Scientist: The target is a glycolipid transfer protein domain-containing protein from Digenea, possibly just one domain of it.

Target sequence: MASCEGEDCTFFSRIPKIDDSSCITVELFMSASSILTDFLVLWGKRFYLVKADVDGNIKKVSNAVRDLNVTHLRDMLLQEQTLHLSKKDSSGSVGLLWLKRTYEFLIRTLWHLSQSASADSMYDIIIKAYDETLTKYHNRLMRHTFKLILHSLPKRSSFIKKLAYDHDGCERQSLSAHRG

Starting minibinder: MTKKEKREKSFLGVFFIFFKFLKLLKILKKESKNISRKARKNVERFFKLLLKINAEIEELLEEFQN

Folding the sequences together gives this model.
Amino acid sequence: MASCEGEDCTFFSRIPKIDDSSCITVELFMSASSILTDFLVLWGKRFYLVKADVDGNIKKVSNAVRDLNVTHLRDMLLQEQTLHLSKKDSSGSVGLLWLKRTYEFLIRTLWHLSQSASADSMYDIIIKAYDETLTKYHNRLMRHTFKLILHSLPKRSSFIKKLAYDHDGCERQSLSAHRG
Amino acid sequence: MTKKEKREKSFLGVFFIFFKFLKLLKILKKESKNISRKARKNVERFFKLLLKINAEIEELLEEFQN
Repeated sequence: MASCEGEDCTFFSRIPKIDDSSCITVELFMSASSILTDFLVLWGKRFYLVKADVDGNIKKVSNAVRDLNVTHLRDMLLQEQTLHLSKKDSSGSVGLLWLKRTYEFLIRTLWHLSQSASADSMYDIIIKAYDETLTKYHNRLMRHTFKLILHSLPKRSSFIKKLAYDHDGCERQSLSAHRG
Repeated sequence: MTKKEKREKSFLGVFFIFFKFLKLLKILKKESKNISRKARKNVERFFKLLLKINAEIEELLEEFQN
């Protein structure tokens, strides 16, 4: 039975170290994006729909990298531009653009959370972030759907606990210990 | 964009990650009575990753004029 070695076996503890001076490899980007989709599902049951959208954009990047045989996002963007593929909906460039917009949304969410009071609802915090980042790129149906998803959000105090909490490895080991 | 300008942008992005994160750390400390110091560090690592990736992608997308 492996212990957590004095550290939580948290989902976030597997995040690769960031090199401040180098360009993003596709590997780093894909790892970060996968962590993002897993994190979003923790926000509420209906966030599976958001995960599905993000996963689709990750797949566009993955397909482009494979098809172009590149290891860096800059090279993917350069080759798609050269091949006049950048504006096609299936391109890695379009996928990357939407992932960037999703990253902006998440960053603004955390920013507004950091400035929020204990009585503020998560709906109000996140809708503010949404209005600043994604709303202008969404049609009426998408906006309506996203607002319905936000009704699955927990209370602010629960959200903050989920933000820092990882059930992945340590919860399994806790269950094993009960049996032993 | 020159190599020098790209390096300066990346360097500033790292500093912005740190300063933007300070407010979130304060709220986690205030409101997470039962959240471990390790869990807060993991959230810090996630937030830094998020800011770094976003800043680098923004730089790339501006270069290619999406």

Colleague: All structures here are computed, and each verdict on binding is a prediction from a modeled interface, not a measurement.

Scientist: What does A to R at position 39 of the binder do? The alanine only grazes target A164.

Colleague: The mutant is predicted to bind better and becomes the parent, the design to beat. Arginine forms a salt bridge with target D8, packs against F12 and hydrogen-bonds to the Y165 backbone. Its length and charge probably let it reach partners that alanine cannot.

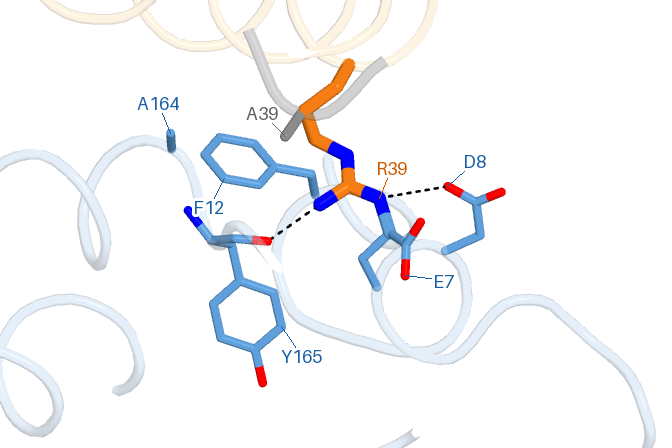
A to R at position 39 near target D8, F12 and Y165, with the old side chain gray, the new one orange and target residues blue. Throughout, dashed lines are the polar contacts of just the one model drawn; only those that persist from model to model count as bonds in the text.

Scientist: What about E to I at position 31 with F to Y at 64? The glutamate pairs with target R156, and the phenylalanine rests on R74, L77, L78 and Q81.

Colleague: That underperforms in silico, so the parent stays. Isoleucine meets target I160 and K161 but gives up the salt bridge, while tyrosine keeps most of the old contacts. The lost charge pair is a plausible cause, though neither substitution is isolated.

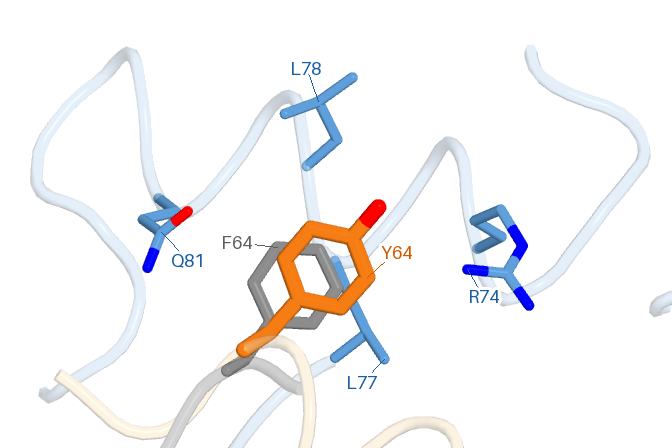
F to Y at position 64, with target R74, L77, L78 and Q81.

Scientist: And S to A at position 32 with R to Q at 45? The serine skims target K161, A164 and D166, and the arginine packs on I15 and hydrogen-bonds to its backbone.

Colleague: Predicted binding is about the same, and neither is kept. Alanine gains packing and a backbone hydrogen bond with target Y165, while glutamine nearly loses I15. The effects may cancel, or both may be small.

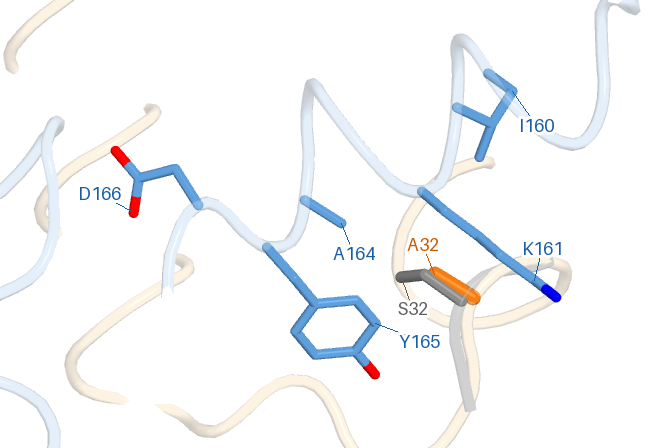
S to A at position 32, with target K161, A164, Y165 and D166.

Scientist: Suppose we take R back to A at position 39, with K to E at 52. The arginine contacts target D8, F12 and Y165, and the lysine lies against I18 and I24.

Colleague: This is expected to reduce affinity sharply. Alanine loses the arginine's whole network, and glutamate retains only target I18. Undoing the earlier gain probably explains part of it, and reversing the charge at 52 may add more.

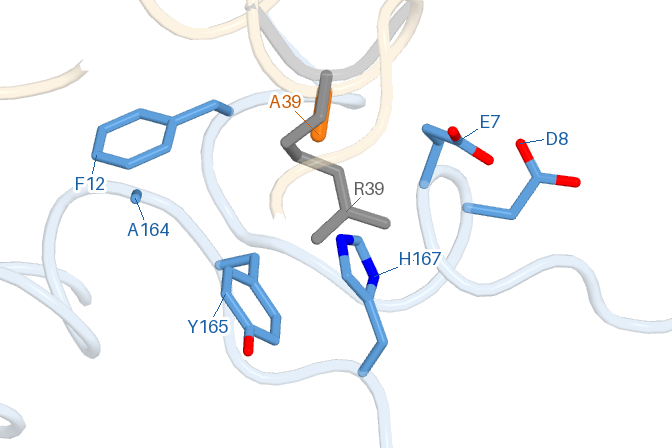
R to A at position 39, with target D8, F12, A164 and Y165.

Scientist: How about N to K at position 42, L to A at 50 and E to Q at 58? The asparagine touches target F12, the leucine sits among L36, Y103, L106 and I107, and the glutamate pairs with K100 near E104.

Colleague: The mutant is predicted to bind far worse. Lysine keeps target F12 and glutamine hydrogen-bonds to K100, but alanine hardly reaches I107. I suspect the emptied hydrophobic pocket most.

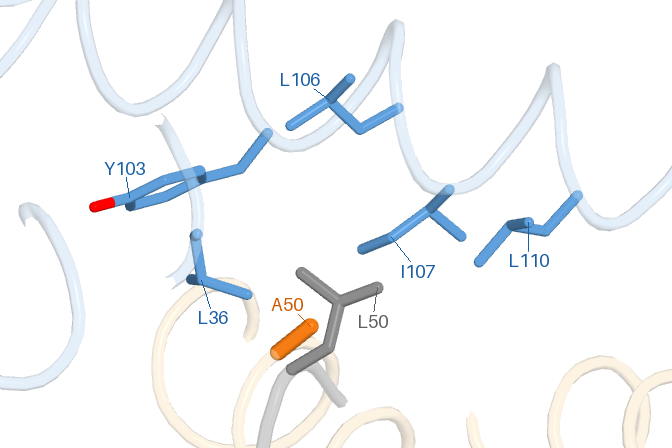
L to A at position 50, with target L36, Y103, L106 and I107.

Scientist: What happens with only L to F at position 24? That leucine packs against target L110, L113 and S114.

Colleague: It underperforms in silico. The ring touches target L113 and L163 but leaves L110 and S114, and binder F21 loses target I107. The bulkier side chain seems to disturb the first helix's fit.

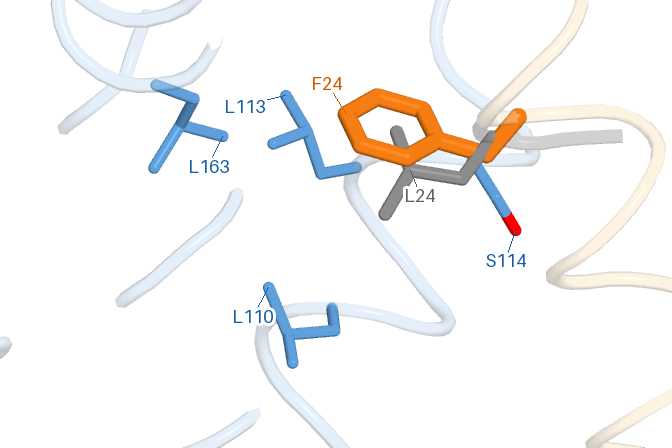
L to F at position 24, with target L110, L113, S114 and L163.

Scientist: And R to E at position 45, where arginine holds target I15 and its backbone?

Colleague: There is little predicted change, so the parent stands. Glutamate makes no lasting target contact, which suggests the arginine's hydrogen bond contributes little.

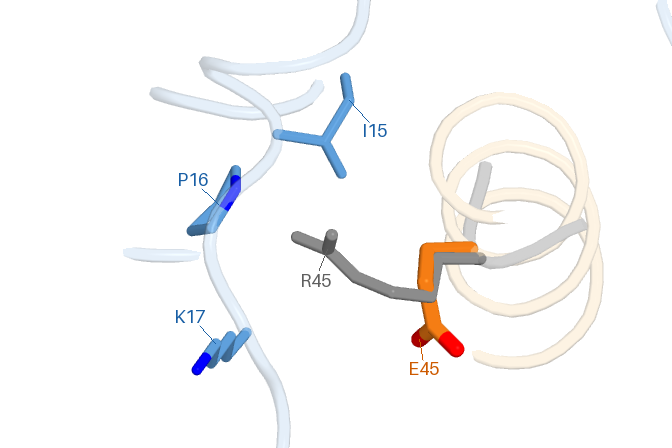
R to E at position 45, with target I15, P16 and K17.

Scientist: Consider K to S at position 23, E to I at 31 and N to Q at 54. The lysine brushes target S114 and Q115, and the glutamate pairs with R156. The asparagine hydrogen-bonds to K100 and packs on Y103 and I107.

Colleague: A large drop in affinity is expected. Serine only grazes target S114, isoleucine trades the salt bridge for I160, and glutamine shifts from K100 toward E104. Losing both polar links may be responsible, but the blame cannot be divided.

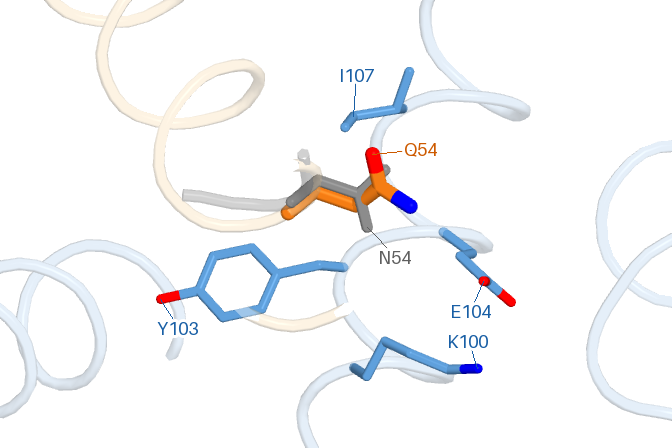
N to Q at position 54, with target K100, Y103, E104 and I107.

Scientist: What of L to F at position 28 and L to E at 50? The first leucine contacts target I160 and L163, and the second fills the pocket by Y103 and I107.

Colleague: This one underperforms severely in silico, with no reliable bound arrangement to read contacts from. Burying a charge among hydrophobic side chains is probably costly, and the ring at 28 may crowd its neighbors.

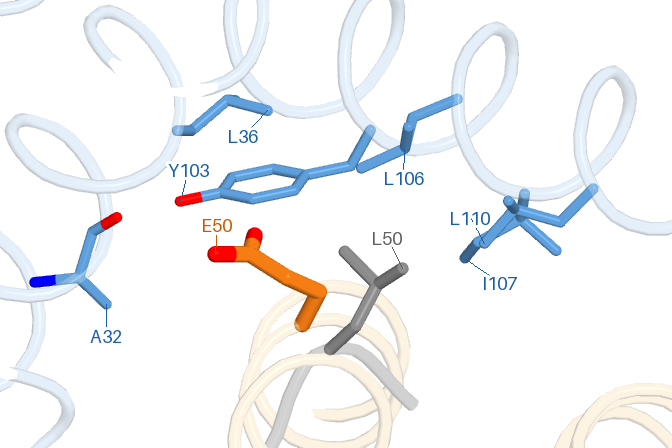
L to E at position 50, with target L36, Y103, L106 and I107.

Scientist: Take V to D at position 43, I to L at 53 and N to I at 54. Valine touches target F12, isoleucine touches I24, F29 and Y103, and asparagine has its bond to K100.

Colleague: Predicted binding is much worse. Aspartate nearly loses target F12, leucine keeps the same partners, and the new isoleucine cannot hydrogen-bond to K100. Binder E31 also loses its salt bridge. A charge beside the target's aromatic ring may contribute.

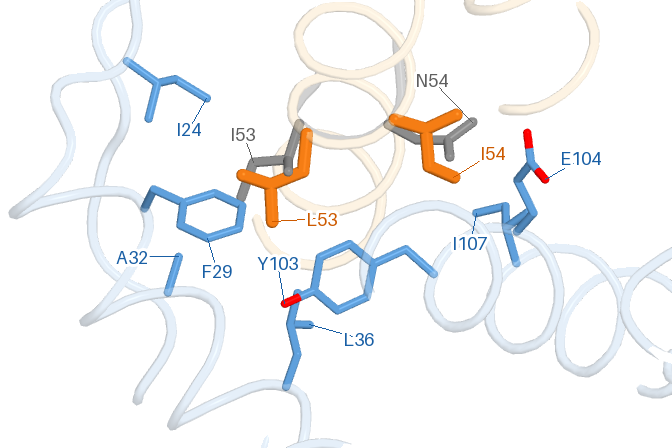
I to L at position 53 and N to I at 54, with target I24, F29, Y103 and I107.

Scientist: How do S to D at position 32, I to K at 35 and L to K at 49 fare? Serine makes only glancing contacts, isoleucine rests on target A164, and leucine lies against I15, P16, I18 and A32.

Colleague: They are expected to reduce affinity greatly, and the complex cannot be modeled with confidence. Two hydrophobic contact residues become charged, which likely suits their nonpolar partners poorly.

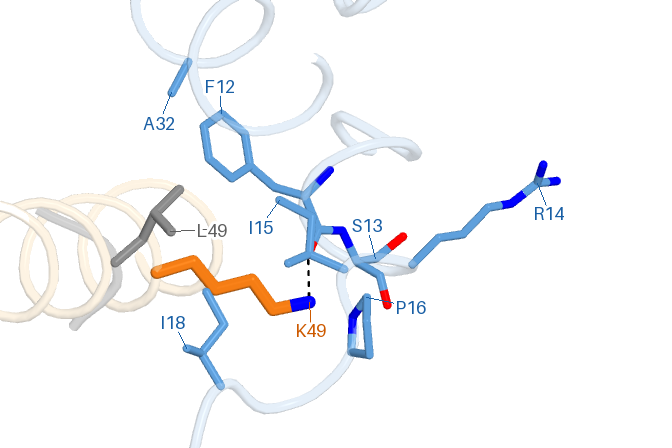
L to K at position 49, with target I15, P16, I18 and A32.

Scientist: And F to R at position 11 with N to K at 34? Neither old residue has a stable target contact.

Colleague: The pair outperforms the parent in silico and replaces it. Lysine packs on target Y165, while the arginine stays off the interface. Binder R39 also gains a hydrogen bond to the target's K162 backbone. A better seated loop could explain the gain, though an indirect effect from position 11 is possible.

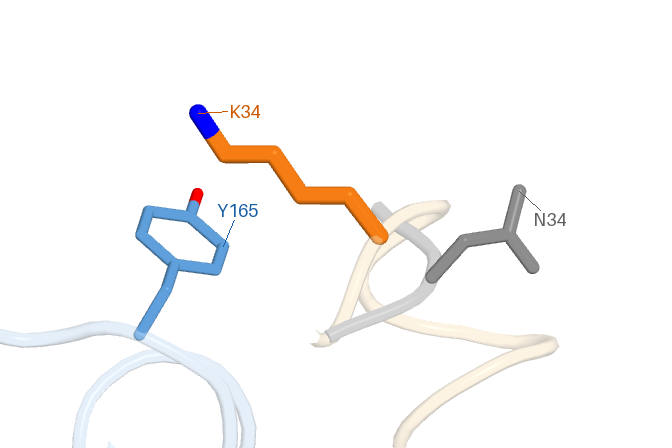
N to K at position 34, with target Y165.

Scientist: What about R to Y at position 39, F to M at 46 and L to T at 61? The arginine now hydrogen-bonds to target T10 and the K162 and L163 backbone. Phenylalanine nestles among F11, F12, I15, L36 and F39, and leucine touches L97 and K100.

Colleague: The mutant is predicted to bind much worse. Tyrosine lies against target L113, I160, L163 and A164 without those hydrogen bonds. Methionine keeps the old partners and adds L110, and threonine loses L97. The missing arginine is again a likely factor.

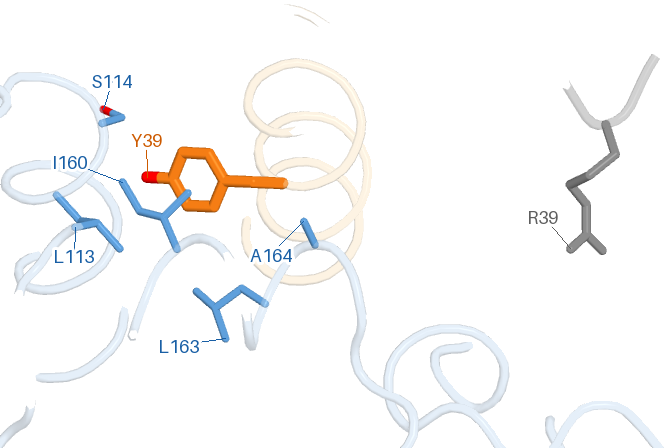
R to Y at position 39, with the old binder laid onto the new pose and target L113, I160, L163 and A164.

Scientist: Then K to G at position 33, F to V at 64 and Q to F at 65? Only the phenylalanine has steady contacts, with target R74, L77, L78 and Q81.

Colleague: It ties with the parent in silico and is not kept. Glycine stays free, valine loses target R74, and the new phenylalanine reaches L77 and S86. The added ring may compensate for the one removed.

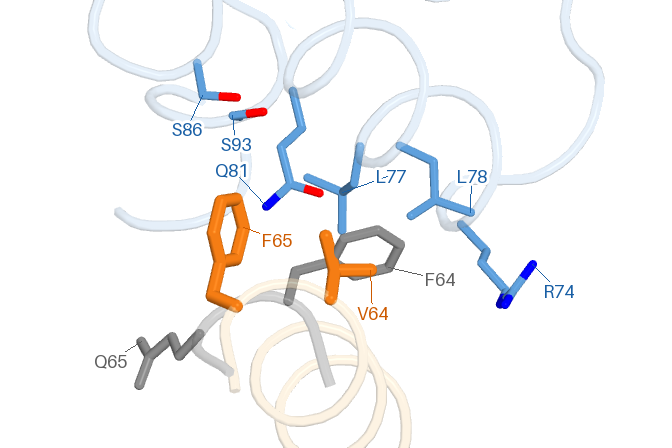
F to V at position 64 and Q to F at 65, with target R74, L77, L78 and S86.

Scientist: Does E to D at position 63 matter? The glutamate forms a salt bridge with target R74.

Colleague: Expected affinity hardly moves, so glutamate stays. Aspartate makes the same bridge, so either length apparently serves.

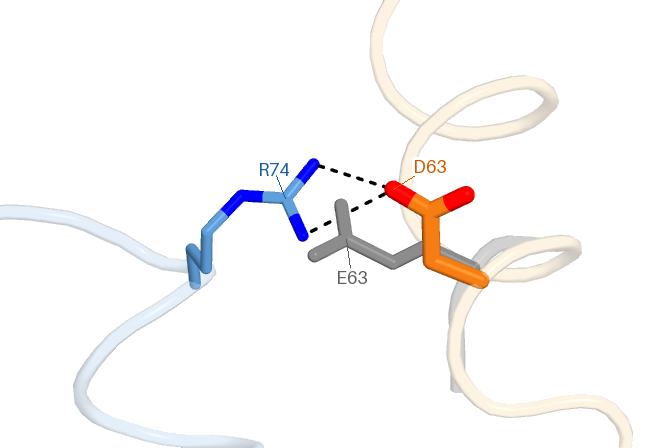
E to D at position 63, with target R74.

Scientist: And N to K at position 42 by itself? In this parent, asparagine hydrogen-bonds to target D8 and packs on F12.

Colleague: The prediction is essentially level, and the parent remains. Lysine keeps target F12 but loses the D8 bond, which seems dispensable.

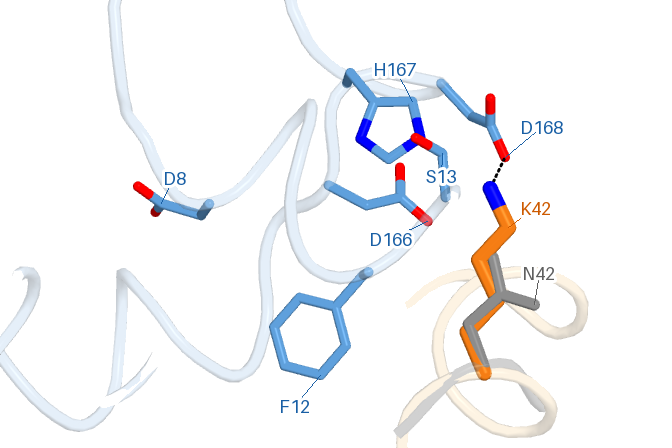
N to K at position 42, with target D8, F12 and S13.

Scientist: What if F to L at position 21 and E to Q at 58 accompany N to K at 42? The phenylalanine touches target I107, L110 and W111, the glutamate pairs with K100 near E104, and the asparagine contacts D8 and F12.

Colleague: That is expected to enhance affinity, and it becomes the parent. Leucine keeps target L110 and W111, lysine packs on D8, F12 and S13, and glutamine hydrogen-bonds to K100. Binder L49 and L50 also gain target L36. Lysine alone made no predicted difference, so the smaller leucine, relief of repulsion from target E104, or the combination may be responsible.

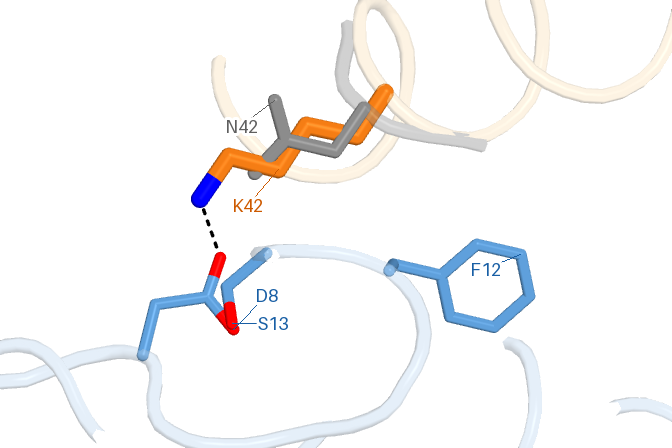
N to K at position 42, with target D8, F12 and S13.

Scientist: How about K to G at position 33, R to D at 45 and N to R at 54? The lysine has no steady partner, the arginine contacts target I15, P16 and K17, and the asparagine packs on Y103 and I107.

Colleague: It is predicted to bind about as well, so the parent is retained. Glycine touches nothing, and aspartate only skims the old partners. The new arginine keeps the packing and adds a salt bridge with target E104, evidently without net benefit.

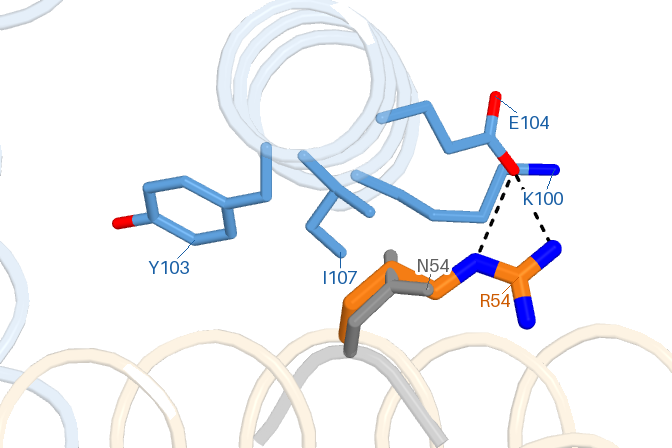
N to R at position 54, with target K100, Y103, E104 and I107.

Scientist: Which design is best overall?

Colleague: The current parent, which is predicted to bind far better than the start. It carries F to R at position 11, F to L at 21, N to K at 34, A to R at 39, N to K at 42 and E to Q at 58.

Final sequence: MTKKEKREKSRLGVFFIFFKLLKLLKILKKESKKISRKRRKKVERFFKLLLKINAEIQELLEEFQN

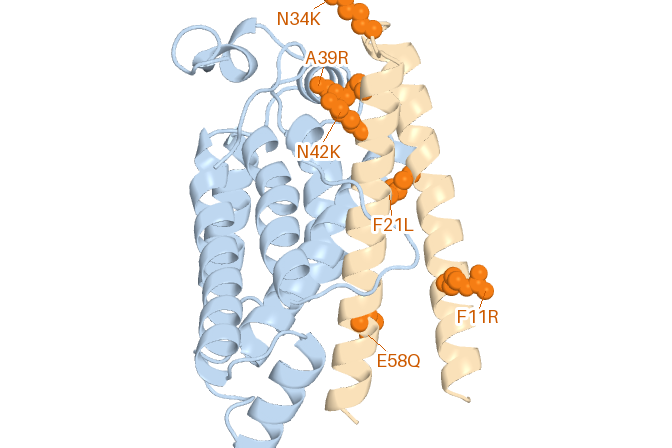
The final complex, with the target pale blue, the binder pale orange and side chains that differ from the start as orange spheres.

Scientist: So what does this target want from a binder?

Colleague: The predictions favor a hydrophobic second helix, with binder F46, L49, L50, I53 and I57 covering the surface around target I15, F29, L36, Y103 and I107. On the first helix, they favor leucines at 21, 24 and 28 against target L110, L113 and L163. Arginine at 39 is the clearest single gain, reaching target D8 and the backbone near L163.

With less certainty, they favor lysine at 34 by target Y165, glutamate at 31 opposite R156, and neutral glutamine at 58 by K100. Position 45 tolerates varied polar residues, and 63 accepts either acid. Avoid phenylalanine at 24 and, judging from combined substitutions, a small residue at 50 or charges at the hydrophobic contact positions 35, 43, 49 and 50.